The target is a DNA-binding response regulator from Hymenobacter, possibly just one domain of it.

Target sequence: MNTPIRLALVEDDPEVRALLHGYLCRQPELSCVLLADSVESFLQQLPDLLQPPQVILLDIHLPGMSGLEALPLLKQRLPEADVVMQTVFDDADRIYRALCAGASGYVLKNTPLEELKAAVLEVYRGGAPMSRAVARKVLAHFKPTPAVQPDLLSEREREVVVAIVDGLSDKQVAARLDLSVETVRTYVKRIYKKLQVGSRTELVSRHARGQL

Starting binder: DEFEEFFERVRFNKETFFRDFFELMRLVERENPDPPGQVDLLLLVYEVMRAFLSGRSDEEVDRLLEELREFTRKYPYYRGLFLYVERFLERNR

All structures and binding outcomes here are computed predictions, not measurements.

The first mutant, R26D+L42D+E47Y+R56T, brought a large predicted loss in binding. No reliable pose emerged. On helix 3, binder L42 had packed against target A135, V138 and L139, a nonpolar patch that probably suits aspartate poorly, though the other edits may have contributed.

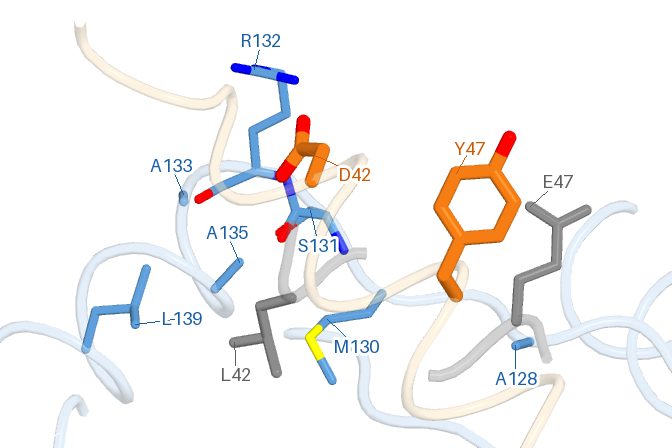
L42D and E47Y on the earlier pose near target A128, A135 and L139, with old side chains gray, new ones orange and target residues blue. Dashes in these pictures mark polar contacts in a single prediction; some don't hold up in repeat predictions, and the text doesn't count them.

With F22L+L43S+S54R, predicted affinity fell sharply. Again the model found no convincing complex. Binder F22, on helix 2, had covered target Y96, L99, V138 and F142, while L43 had rested on target M130 and A135. Shrinking both plausibly removed too much hydrophobic surface.

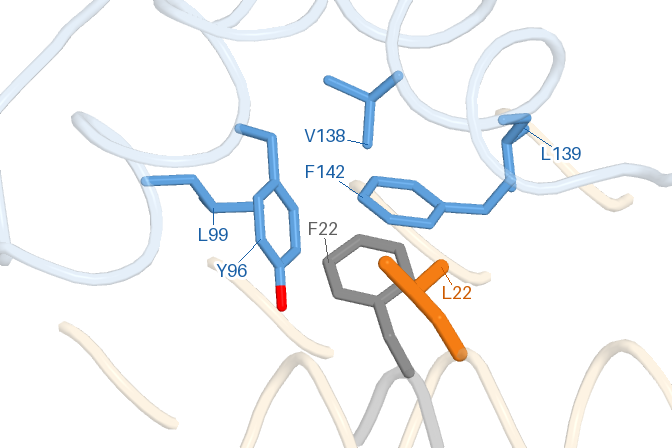
F22L beside target Y96, L99, V138 and F142.

For V39A+D40K+L42E+R50K, the predicted outcome was a loss of affinity. The binder docked differently. Its positions 39 and 40 lost steady contact, including the salt bridge to target R132. Binder R50 had paired with target D82 and hydrogen-bonded to three backbone sites, whereas lysine held only target A128. A new bridge from binder E42 to target K143 apparently could not compensate.

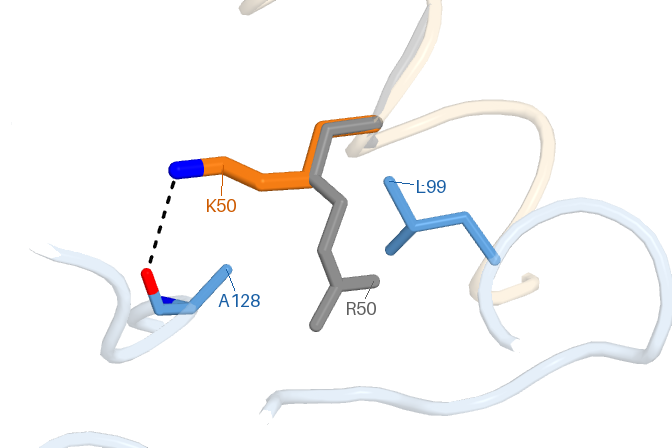
R50K near target L99 and A128, with the old binder laid onto the new pose.

The binder carrying E29Y was predicted to outperform the starting design. On helix 2, glutamate had touched only target K143, but tyrosine lay against F142, K143 and P144. A broad ring likely suits that aromatic and proline surface better. This became the best design so far.

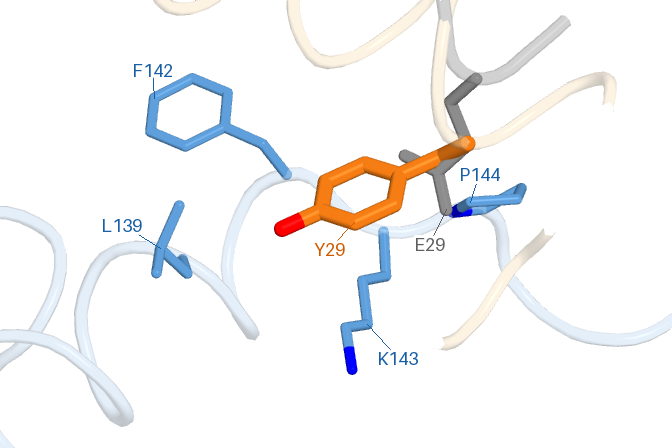
E29Y beside target F142, K143 and P144.

E15R+F22Y+D40A+Y46P came with a large predicted loss in complex formation. There was no trustworthy pose to inspect. Binder Y46 had sat among target L99, G105, Y106, A128 and M130, and proline both removes that ring and tends to break helices. It is my main suspect, although D40A also removed the partner of target R132.

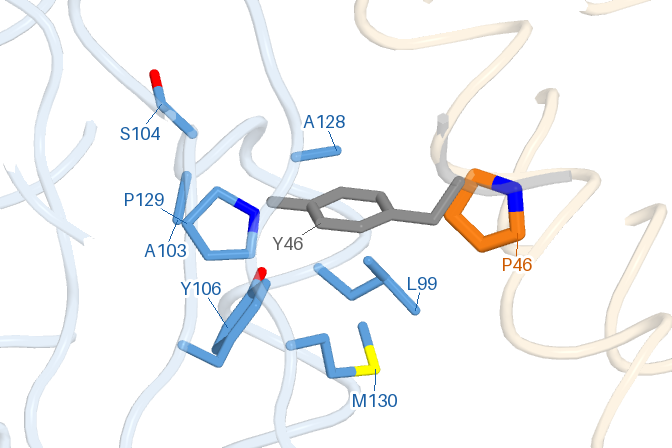
Y46P on the earlier pose, among target L99, Y106, A128 and M130.

With F18W+Q38E+S54R, predicted affinity rose. The larger ring at binder position 18 reached target C100 as well as L99. Binder E38 stayed against target L139 and formed a salt bridge with K143. Binder R54 paired with target D82 and bonded to the Y124 backbone, where serine had only grazed G126. Any of these could have helped, and all three were kept.

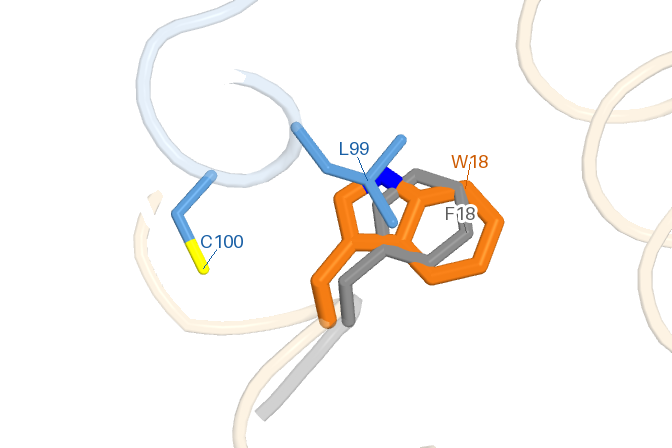
F18W beside target L99 and C100.

For E15K, the prediction was a large loss of affinity. Neither side chain at this binder loop position held the target steadily. Elsewhere, binder P33 and D34 let go of target K143, and R54 lost its bond to target Y124. The contacts don't explain how the charge reversal caused this.

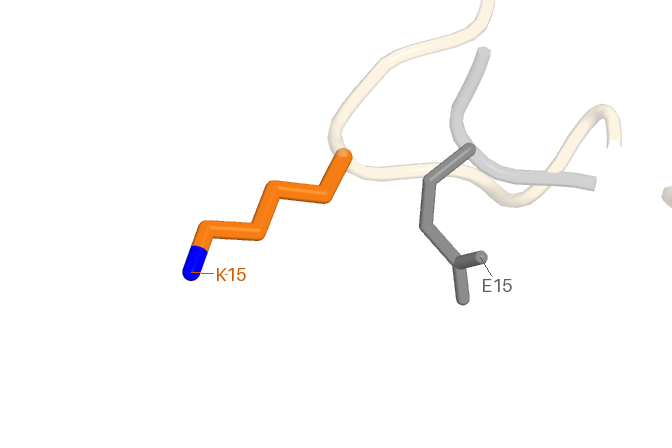
E15K, with the old binder laid onto the new pose and no target residue close enough to draw.

The F3R+K14R+R30E+Y46F mutant was predicted to beat the best design so far. Only position 46 had steady target contact. Phenylalanine gave up tyrosine's hydrogen bonds to the backbone of target A103, S104 and G105, yet packed against L99, S104, G105, Y106, A128 and M130. The hydroxyl therefore looked dispensable, although the gain cannot be assigned to one edit. All four were carried forward.

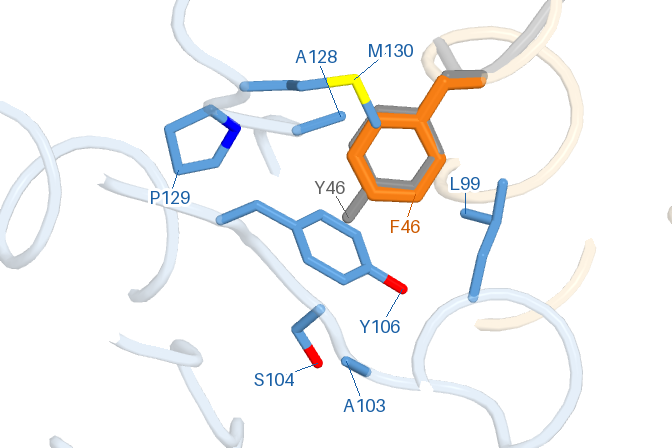
Y46F among target L99, S104, Y106, A128 and M130.

R19Q+Y29Q+L42F+R50K meant a predicted loss in binding. Binder Q29 kept target K143 but lost the ring's contacts with F142 and P144. Binder K50 retained backbone bonds to target V123 and G127, but not the bridge to D82. These losses may have outweighed the wider packing of binder F42, which added target L99 and V138.

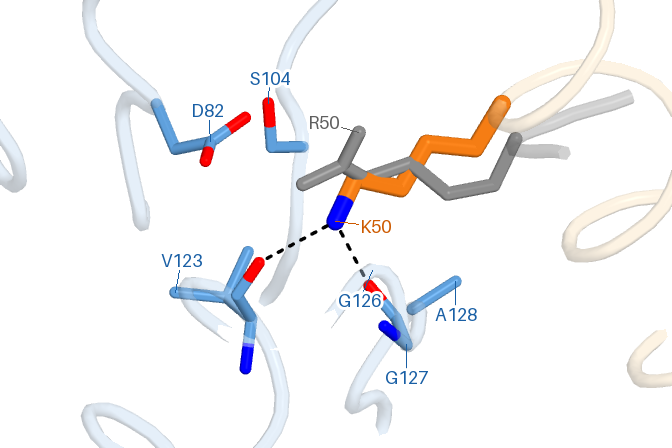
R50K near target D82, S104, V123 and G127.

With L64K, predicted affinity stayed about where it was. This helix 4 position had no steady target contact before or after, and two packing contacts lost elsewhere seemed to matter little. The edit was not kept.

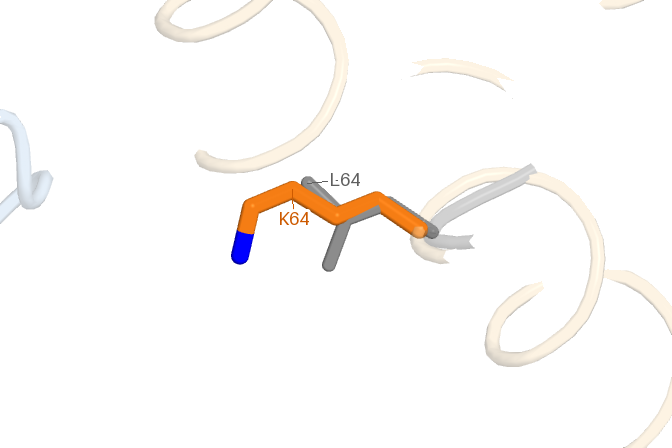
L64K, with no target residue close enough to draw.

For E47R+M49F+R56K+V61I, the predicted outcome was a gain of affinity. In the loop after helix 3, binder K56 hydrogen-bonded to the backbone of target R125, which arginine had only brushed. Binder R50 also gained a bond to target S104. Position 47 still just skimmed target A128, and 49 and 61 made no steady contact. The new bonds may explain the gain, and the whole set was kept.

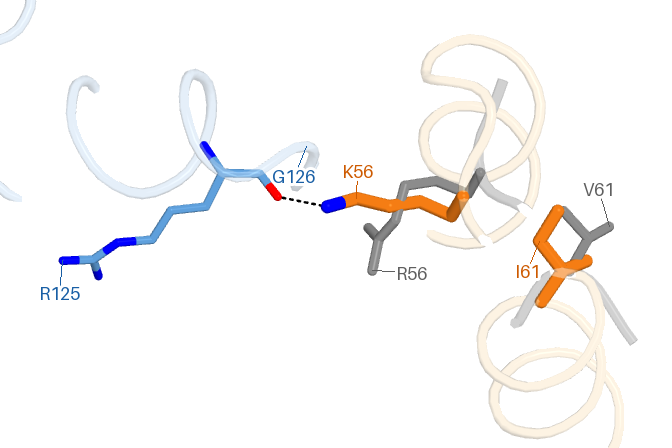
R56K and V61I, with target R125 and G126.

The binder carrying M25E+E38H+L43R was predicted to fall far short of the best design so far. Binder H38 still touched target L139, but the salt bridges from positions 38 and 34 to target K143 vanished. Binder R43 bonded to the target M130 backbone while bringing its positive charge close to R132. Lost attraction and added repulsion probably both hurt.

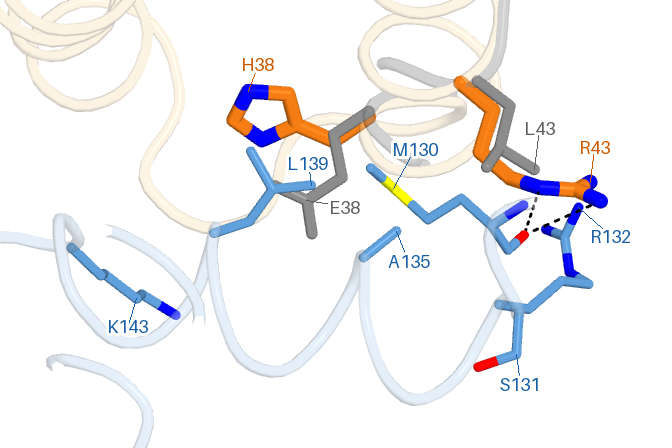
L43R and E38H near target M130, R132, L139 and K143.

R54I made essentially no predicted difference to complex formation. Isoleucine kept the packing against target G126 but lost the D82 bridge and the backbone bonds to V123 and Y124. Those polar contacts were apparently expendable, perhaps because binder R50 also engaged D82. Arginine stayed in the design.

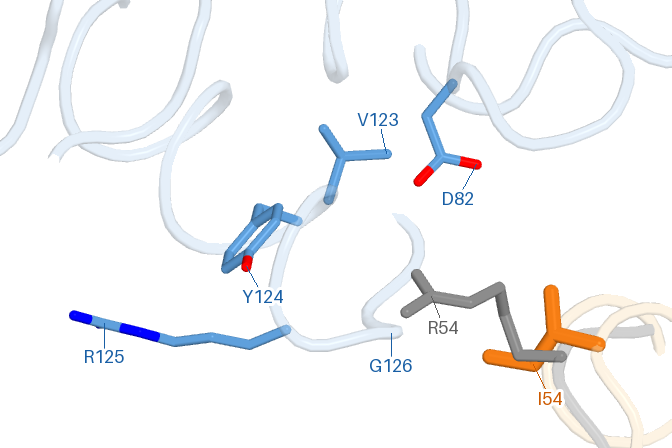
R54I near target D82, V123, Y124 and G126.

With D40E+R50Y+A51V+R54P, predicted affinity dropped steeply. Binder E40 preserved the bridge to target R132, but Y50 merely touched target A128, abandoning arginine's polar network. Binder P54 lost steady contact and may have distorted the end of helix 3, as neighboring K56 also released target R125.

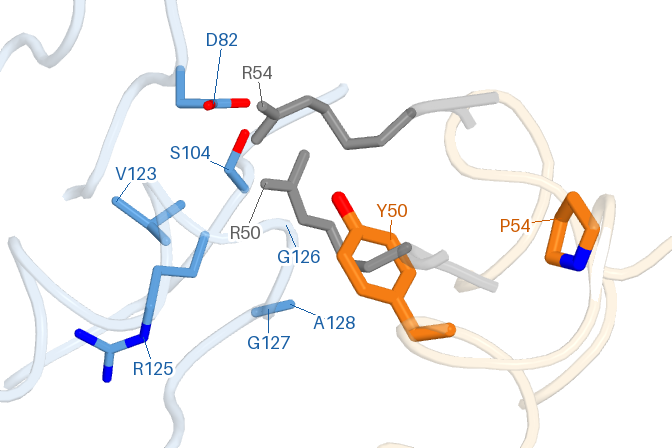
R50Y and R54P near target D82, S104, G127 and A128.

For E38L+R50H+R54L, the model predicted a large loss of affinity. Binder H50 kept some packing and a bond to target G127, but neither it nor L54 paired with target D82. The bridges from binder positions 38 and 34 to target K143 also disappeared. Since isoleucine at 54 had been tolerated, positions 50 and 38 were the likelier causes.

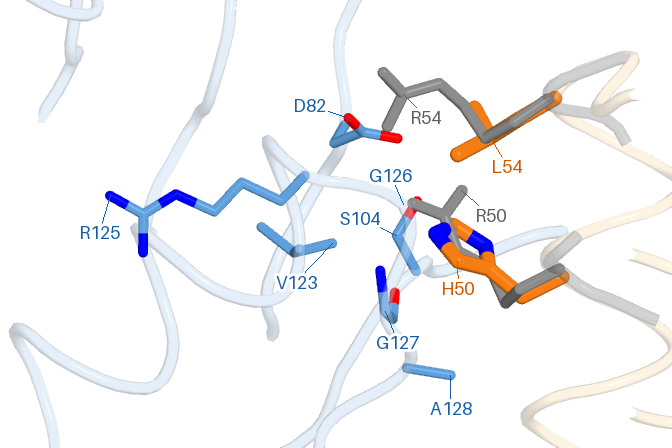
R50H and R54L near target D82, S104, G126 and G127.

The F22K+R26E+R50G+R54H mutant was predicted to bind far more weakly than the best design so far. The pose shifted. Binder K22 lost target L99 and V138, E26 only grazed target F142 and R190, and G50 held nothing steadily. Binder H54 moved to target S104. Removing both a hydrophobic and a polar anchor was probably too much.

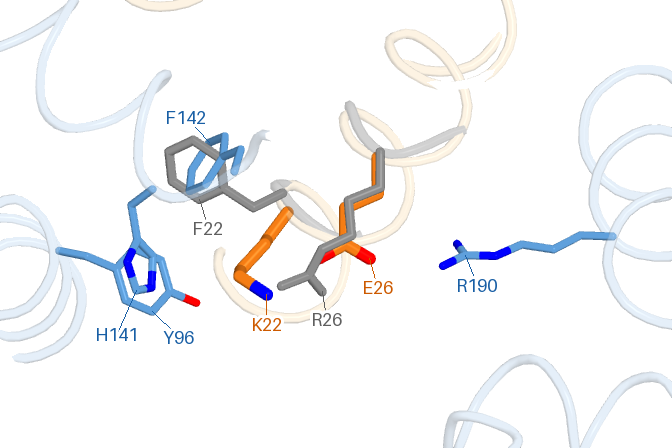
F22K and R26E near target Y96, H141, F142 and R190, with the old binder laid onto the new pose.

The best design overall combined E29Y, F18W+Q38E+S54R, F3R+K14R+R30E+Y46F and E47R+M49F+R56K+V61I. It had a confidently modelled interface and was predicted to bind far better than the start.

Final binder: DEREEFFERVRFNRETFWRDFFELMRLVYEENPDPPGEVDLLLLVFRVFRAFLRGKSDEEIDRLLEELREFTRKYPYYRGLFLYVERFLERNR

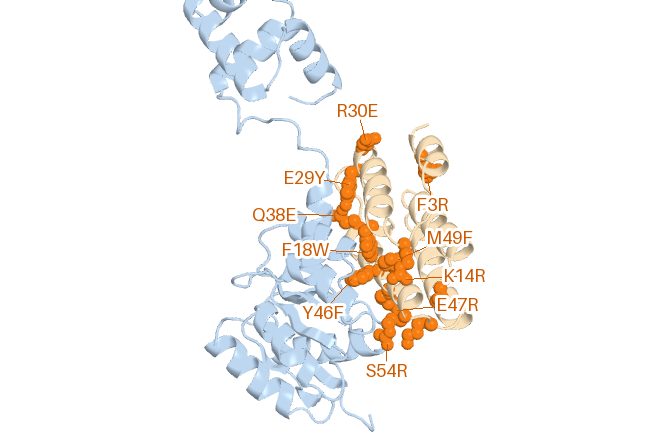
The whole final complex, with the target pale blue, the binder pale orange and side chains that differ from the start as orange spheres.

For this target, the predictions favor a hydrophobic center on binder helices 2 and 3. Aromatic rings at 18, 22 and 46 cover the surface around target L99, and leucines at 42 and 43 meet target M130. Tyrosine at 29, against target F142 to P144, was the only edit predicted to help on its own.

Around that center, they favor complementary charges: acids at binder 34 and 38 for target K143, an acid at 40 for target R132, and arginine at 50 for target D82 and the nearby backbone. Lysine at 56 can add a backbone bond, while 54 accepts arginine or isoleucine.

They disfavor lysine at binder 15 and, on the weaker evidence of combined edits, replacing R50, shrinking or charging the hydrophobic center, placing positive charge near target R132, and putting proline in helix 3.